# Tuning a minibinder against a Kaiserbacteria FAD-binding protein

The target is an FAD-binding FR-type domain-containing protein from Candidatus Kaiserbacteria, possibly a single domain of it: MFDVILRACRHPILYSGVRRITTLTFKEKIHETGDIYSFIFTAANLPSWQAGQHSIFTIPARPVEGKTWRPFSVASSPHENEIRIGTIVSAEPSSFKHHLSTLNPGDKIRMFGPYGELYITKKMRHVVGVAGGIGITPFRSIIADLAKNPTDTKLTLIYSAREGQHAYRGDLEKWREQNPNIEIIYTTTPEEVNAELAKQVEAYKNDAHYLLSGPPKMIEALCSKLSESGIAKDHVLNDPFKGY

The starting design is a 72-residue minibinder: MAKALRKLLKRFLRRAGPNHPLYQLVQENADNDDLDEDDLEEFVVILLAVGDDDFIAAIIDFFDDDDDDDDD

Predicted structure:
């Protein structure tokens, strides 16, 4: 805890006094695949952000019980001029997700951010992404942005989803066709993820950056494998959130 | 640890005052006994990422008070 706070005090660019609190207006709920849904929001003055970043969301107008805030990756890219959240809504959702799922068009929520370091920088010539399930959401933003604003960066995304339930696949393939530097490998098992990641690590080693998003246990396992393979810690990026 | 994080949040509340845009959100989390240490740490990370000047000042004061506790 104190180490994180102390590092924050040493890096004033993250703390330049820029306020990133936005009132969002709910537009629509979209069923993607399985129990994955998207929630689309608009606002008159969206902040700038980097594709891949995440935000914290609250629903002040609803009587949410327990933890009243949730982190979500911003699944839309900046050029889409909307905030898209993709998440799992189970048959017995938490209080927060229940209230999220029952919003009516025009209802307001609050967003803090976006922020985070899970994004592509110009120095990254090769990026290997690994998405597990709903961990696709930051990569939807990244890929949409790369299609609209192409760069020299080559992205290989290993996208794992059980039973072939790959959310956003139609849009992802459309954007991939628009940018020859994007490659997407759809997988369904942990063994396939490990095999594909091993190929990328052998090919690039520390010439690539590794961006990870998915279940916490998957992230922990992949981080350990990358470390054991000699990948530098500053070449492995993931969000600090647990759960979702 | 959770006690220290709640003290930090309460220092922010005193500094910022009830008209501050973050006041209600921070007050709810400082008083919410259902939140564990990991939840509070994540919340503090949010406030740091927002870059609010009053919260950054509260962090600085928090570390100064820990160093100067015996001056009173």
């Amino acid at each position: 805890m104190f180490d994180v706070i102390l590092r924050a005090c040493r890096h004033p660019i993250l703390y330049s006094g820029v306020r990133r609190i936005t009132t969002l207006t709910f537009k629509e709920k979209i069923h993607e695949t399985g129990d994955i849904y998207s929630f689309i929001f608009t606002a008159a003055n969206l902040p700038s952000w980097q594709a891949g970043q995440h935000s914290i969301f609250t629903i002040p107008a609803r009587p949410v019980e327990g933890k009243t805030w949730r982190p979500f990756s911003v699944a839309s890219s900046p050029h889409e001029n909307e905030i898209r959240i993709g998440t799992i809504v189970s048959a017995e959702p938490s209080s927060f997700k229940h209230h999220l799922s029952t919003l009516n068009p025009g209802d307001k929520i609050r967003m803090f951010g976006p922020y985070g370091e899970l994004y592509i920088t110009k120095k990254m010539r090769h990026v290997v992404g690994v998405a597990g399930g709903i961990g696709i959401t930051p990569f939807r933003s990244i890929i949409a942005d790369l299609a609209k604003n192409p760069t020299d960066t080559k992205l290989t995304l290993i996208y794992s989803a059980r039973e072939g339930q790959h959310a956003y696949r139609g849009d992802l393939e459309k954007w991939r066709e628009q940018n020859p530097n994007i490659e997407i490998i759809y997988t369904t098992t942990p063994e396939e993820v490990n095999a594909e990641l091993a190929k990328q690590v052998e090919a690039y080693k520390n010439d690539a950056h590794y961006l990870l998003s998915g279940p916490p246990k998957m992230i922990e396992a992949l981080c350990s494998k990358l470390s054991e393979s000699g990948i530098a810690k500053d070449h492995v990026l993931n969000d600090p959130f647990k759960g979702y | 640890m959770a006690k220290a994080l709640r003290k930090l949040l309460k220092r922010f509340l005193r500094r910022a005052g009830p008209n501050h845009p973050l006041y209600q959100l921070v007050q709810e989390n400082a008083d919410n006994d259902d939140l564990d240490e990991d939840d509070l740490e994540e919340f503090v990370v949010i406030l740091l990422a927002v870059g609010d000047d009053d919260f950054i000042a509260a962090i600085i004061d928090f570390f100064d008070d820990d160093d100067d506790d015996d001056d009173d």

The site on the target combines helical residues (Val4, Ile5, Arg7, Ala8), strand residues (Ile56, Pro71, Phe112) and loops carrying Gly66 to Trp69, Tyr115 and Pro240 to Lys242. Every structure and binding effect here is computed, not measured. The starting design, our initial running best, has no reliably predicted pose.

1. F43Y/G51Y is expected to weaken the complex with the target. It adds a hydroxyl in the binder's helix 3 and a large ring in the following loop. Neither version docks convincingly, so contacts cannot explain the drop.

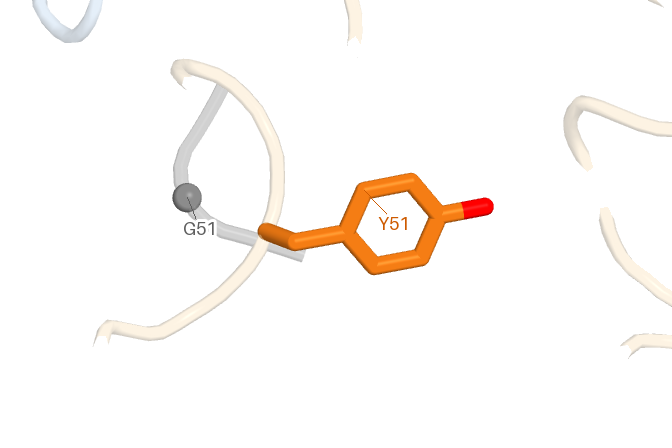
G51Y, with the old binder laid onto the new pose and no target residue near enough to draw; close-ups show old side chains in gray, new ones in orange and target residues in blue. In every panel, a dashed line is a polar contact in that particular model; the text goes by what most predictions agree on, which may be fewer bonds.

2. Per the model, D39N/V50R/I56M probably impairs recognition of the target. Helix 3 loses a negative charge and gains a positive one, while helix 4 gets a more flexible side chain. The pose stays uncertain, leaving the cause open.

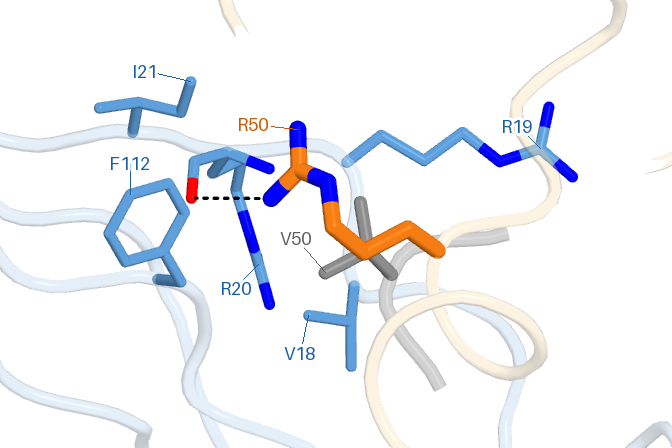
V50R with target Arg19, Arg20, Ile21 and Phe112.

3. Predicted binding after E42Q/I46K/L48I is worse than that of the running best. All three mutations sit in helix 3 and together make it more positive. With no dependable pose, none can be singled out.

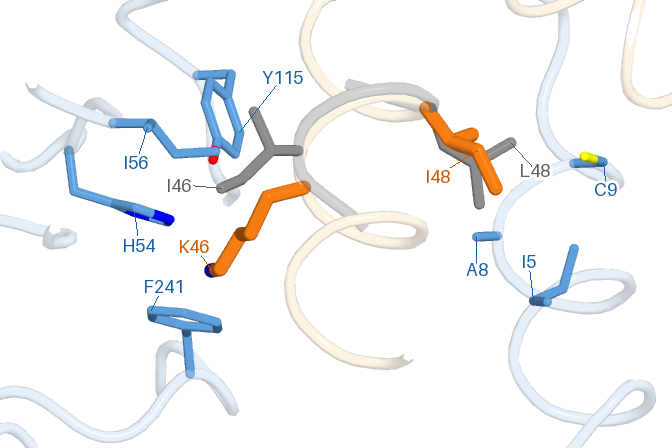
I46K/L48I with target Ile5, Ala8, Ile56, Tyr115 and Phe241.

4. When I46H/A49G/D64E is introduced, modelled binding improves, and all three mutations are kept. A credible pose appears, with binder His46 nestled against target Ile56, Trp69, Pro71, Tyr115 and Phe241 and hydrogen bonded to Tyr115. Binder Gly49 only grazes that tyrosine, and Glu64 in helix 4 makes no lasting contact. A flat ring with polar nitrogens plausibly suits this aromatic pocket, though histidine is not tested alone.

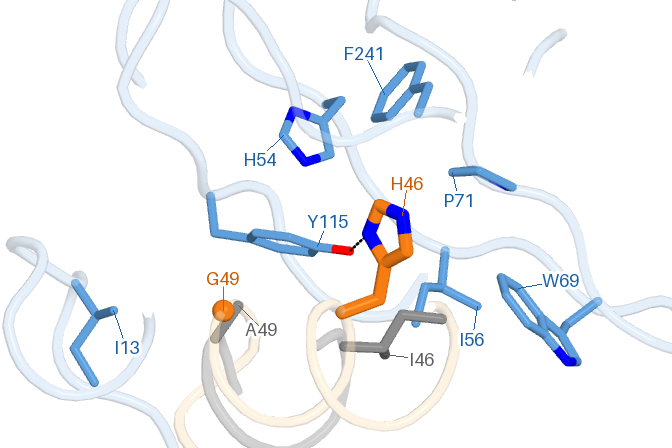
I46H/A49G with target Ile56, Trp69, Pro71, Tyr115 and Phe241.

5. Carrying D53P, the binder is predicted to bind better, and this becomes the running best. The old aspartate brushes target Tyr15 and Ser16, and the proline just as lightly brushes Gly17 and Arg19. Such faint contacts explain little. Proline often fits at the start of a helix, so it may steady helix 4.

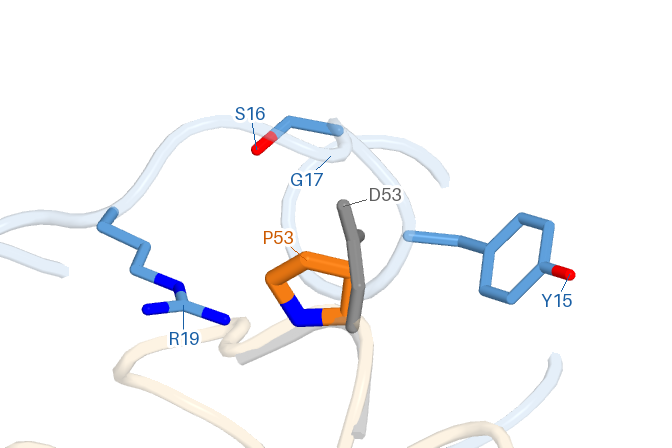
D53P with target Tyr15, Ser16, Gly17 and Arg19.

6. For D52M/P53I/I59M, computed binding is weaker. Binder loop residue Asp52 gives up a salt bridge with target Arg19 for a glancing contact with Tyr15, and Ile53 makes no stable contact. Binder Met59 packs more closely than isoleucine against target Ile5 and Cys9, but this apparently cannot offset losses that include the charge pair and the proline.

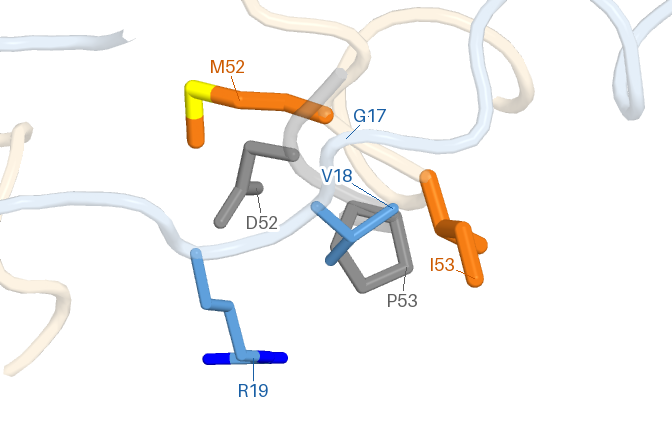
D52M/P53I with target Gly17, Val18 and Arg19.

7. E42F/L47I/D54Y is expected to weaken the complex. Binder Phe42 reaches target Trp69, Pro71, Pro240 and Phe241, and Ile47 settles against target Ile56 and Tyr115. However, the salt bridges from binder Glu42 to target Lys67 and from binder Asp54 to target Arg19 disappear. The pose also shifts, taking binder His46 off target Ile56. The added hydrophobic contact seems a poor trade.

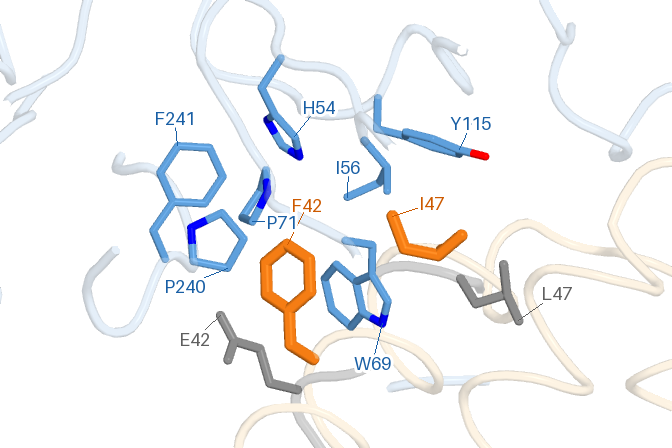
E42F/L47I with target Ile56, Trp69, Pro71, Tyr115, Pro240 and Phe241.

8. In the model, I56N probably leaves recognition intact, and the running best stands. This helix 4 position stops touching target Tyr15, while binder Leu35 and Glu41 pick up target Lys67 and Ile5. Either the tyrosine contact is dispensable or the new ones compensate.

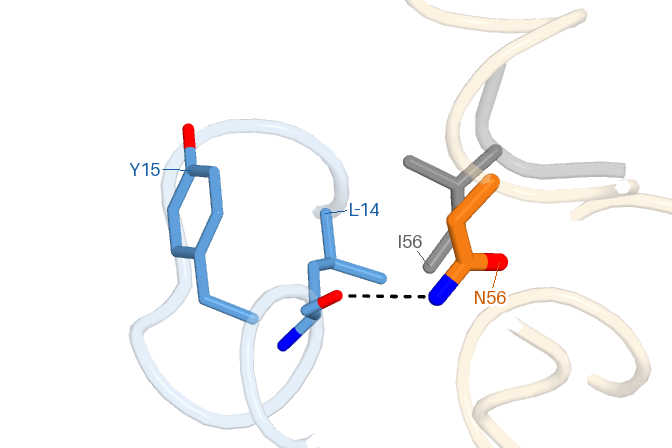
I56N with target Leu14 and Tyr15.

9. Predicted binding after M1E/F43V/D54E is far worse than that of the running best, and no reliable pose remains. Previously, binder Met1 lay against the target's own Met1, binder Phe43 against target Trp69, and binder Asp54 paired with target Arg19. Swapping an aromatic ring for a small valine is a plausible cause, but all three contacts change at once.

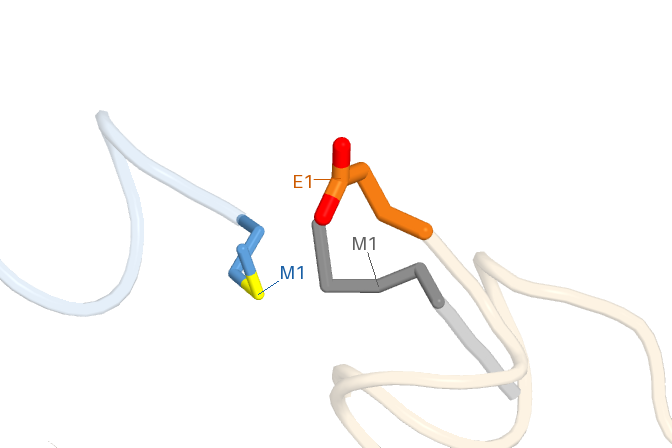
Binder mutation M1E with target Met1.

10. When N29L is introduced, modelled binding is greatly weakened. Binder Asn29, in helix 2, hydrogen bonds to target Trp69, whereas leucine can only rest against it. Binder Glu28 also loses its hydrogen bond to target Thr68, and Val44 and Leu48 come away from target Ile5 and Cys9. This lone mutation suggests that a polar link to Trp69 helps position the whole binder.

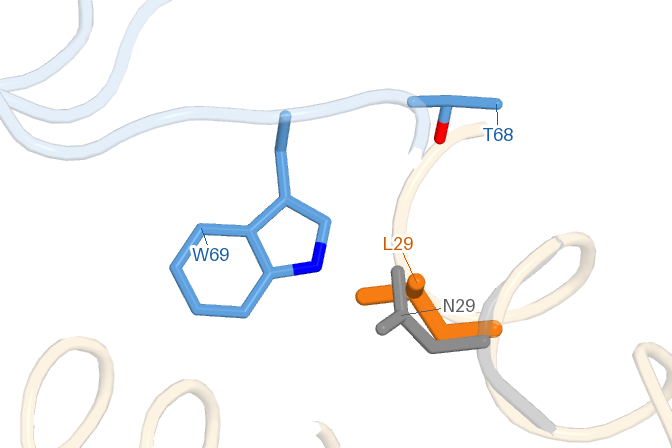
N29L with target Thr68 and Trp69.

11. With F43W, the binder is predicted to be severely impaired, and its pose becomes unreliable. Binder Phe43 packs against target Trp69, and the larger indole may not fit that space. Tyrosine and valine here also appear in poorer variants, though alongside other mutations, so the fit may be specific to phenylalanine.

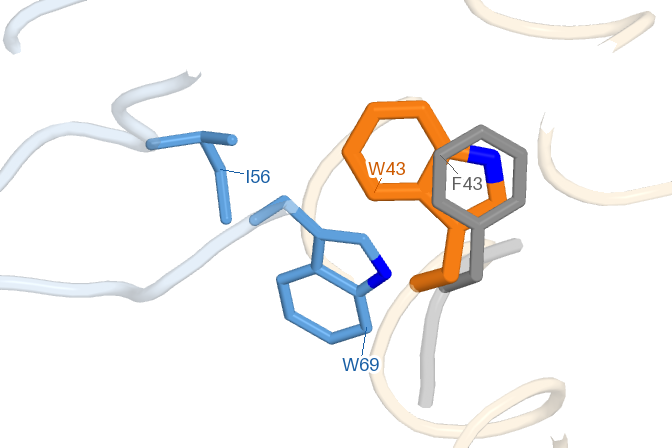
F43W with target Ile56 and Trp69.

12. Computed binding for L5A/D39Y is about the same, so neither mutation is kept. Binder Tyr39 turns a slight contact with target Trp69 into packing and hydrogen bonds, including one to its backbone, and also leans on target Lys67. Meanwhile, binder Asn32 loses its hydrogen bond to the target Gly66 backbone, and binder Glu42 loses its salt bridge. Ala5, in helix 1, drops a faint contact with target Ile5. Gains and losses appear to cancel.

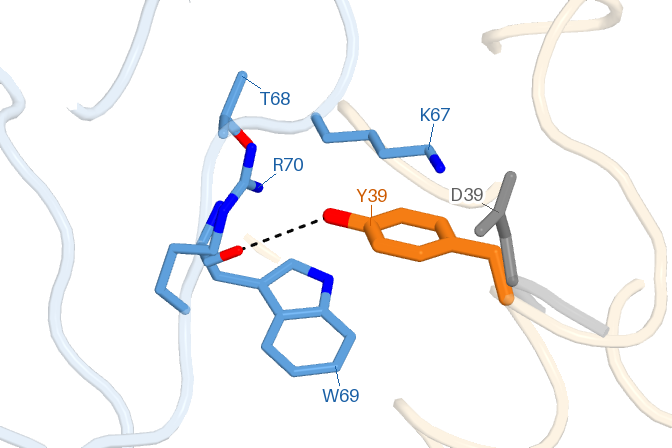
D39Y with target Lys67, Thr68, Trp69 and Arg70.

13. N29T/V50L is expected to strengthen the complex, and both mutations carry forward. Binder Thr29 preserves the hydrogen bond to target Trp69 that leucine could not make. Binder Leu50, like the valine before it, packs against target Phe112 and Tyr115, though here it misses target Ile56. Binder Leu35 and Asp39 now engage target Lys67, through packing and a salt bridge respectively, while a few other contacts lapse. The binder may sit better overall, but the credit cannot be divided.

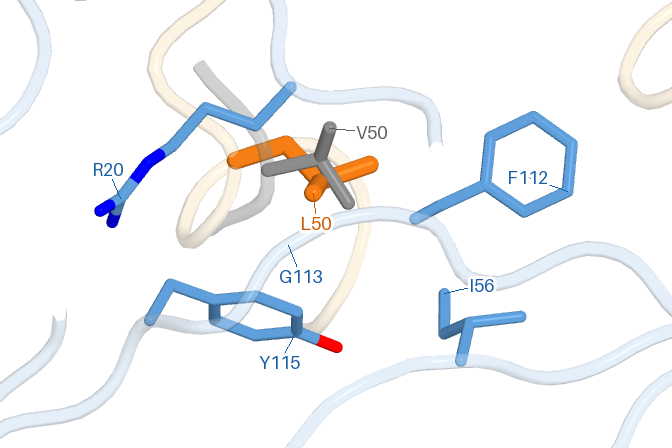
V50L with target Ile56, Phe112, Gly113 and Tyr115.

14. Per the model, L47V/L48A/A57Q/F63I probably enhances recognition, giving a new running best. Binder Val47 now skims target Ile56, and position 48 switches from target Val4 to Ala8. In helix 4, Ile63 keeps the contact with target Ile5, and Gln57 stays clear of the target. Binder His46 gains packing and a backbone hydrogen bond with target Pro240, so the smaller side chains may let helix 3 settle closer.

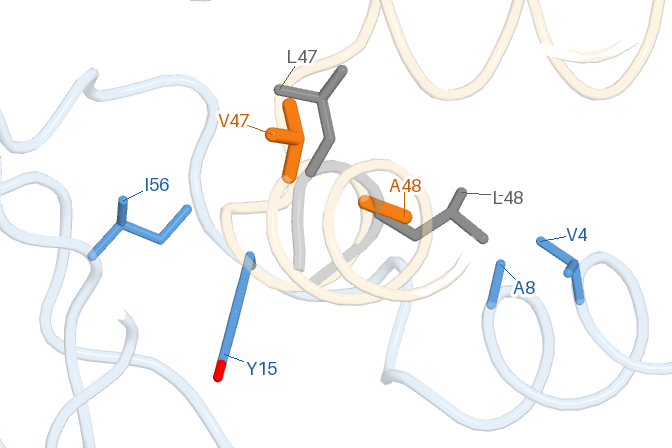
L47V/L48A with target Val4, Ala8, Tyr15 and Ile56.

15. Predicted binding after L5Y/E41A is on par with that of the running best, which stays. Binder Tyr5 touches target Met1 more lightly than leucine does, and Ala41 loses the glutamate's contact with target Val4. Both contacts look peripheral.

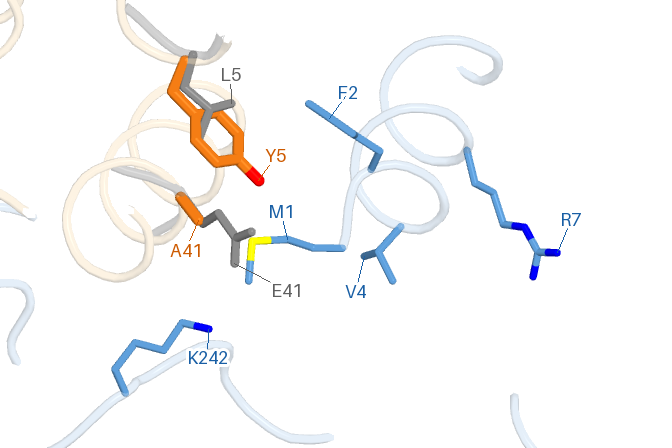
L5Y/E41A with target Met1, Phe2, Val4 and Arg7.

16. When V45E is introduced, modelled binding is essentially unchanged, and valine is retained. Binder Glu45 still packs against target Val4 and Pro240, and it replaces packing on Arg7 with a salt bridge. The cost of pulling the charges out of water may cancel what their pairing earns.

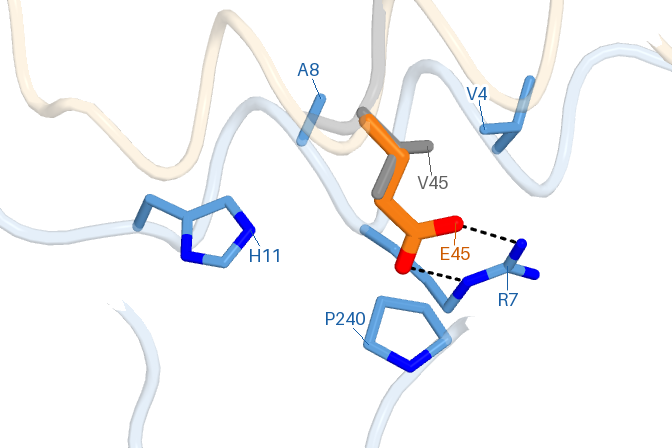
V45E with target Val4, Arg7 and Pro240.

17. Carrying A4M/T29E/E42M, the binder is predicted to bind less well than the running best. Binder Met4 gains a contact with target Phe2. Binder Glu29 packs against target Trp69 but hydrogen bonds to Thr68 instead. Binder Met42 lies against target Pro240, Lys242 and Tyr244, giving up the Lys67 salt bridge. Once more, added hydrophobic packing does not seem to replace well-placed polar links.

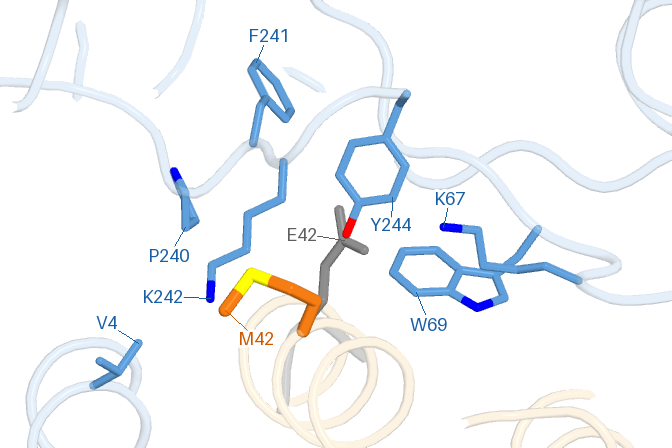
E42M with target Lys67, Trp69, Pro240, Lys242 and Tyr244.

The overall best is variant 14, which carries I46H/A49G/D64E, D53P, N29T/V50L and L47V/L48A/A57Q/F63I. It has a confidently modelled interface and is predicted to bind far better than the start: MAKALRKLLKRFLRRAGPNHPLYQLVQETADNDDLDEDDLEEFVVHVAGLGDPDFIQAIIDFIEDDDDDDDD

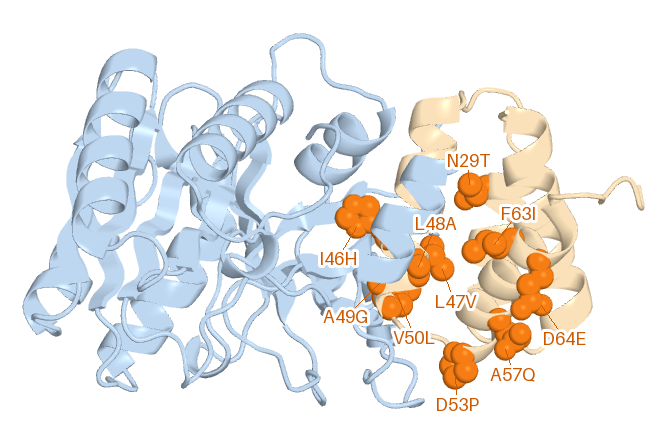
The final complex, with the target in pale blue, the binder in pale orange and side chains that differ from the start as orange spheres.

So what does this target want? The predictions favor an interface built on binder helices 2 and 3. Histidine at 46 sits among target Ile56, Pro71, Tyr115, Pro240 and Phe241, hydrogen bonding to Tyr115 and the Pro240 backbone. Target Trp69 calls for phenylalanine at binder position 43 and a small hydrogen-bonding side chain, threonine or asparagine, at 29. These two positions have the clearest evidence from single mutations.

Around that core, the favored design pairs binder Asp39 and Glu42 with target Lys67 and covers target Phe112 with leucines at 22, 25 and 50. It also has compact hydrophobic residues at 47, 48 and 63, and proline at 53. Binder positions 5, 41, 45 and 56 look tolerant of the substitutions tried.

The predictions argue against resizing binder Phe43 or giving up the hydrogen bond at 29. They also disfavor trading the acids at 42, 52 and 54 for hydrophobic bulk, although those mutations only ever appear in combination with others.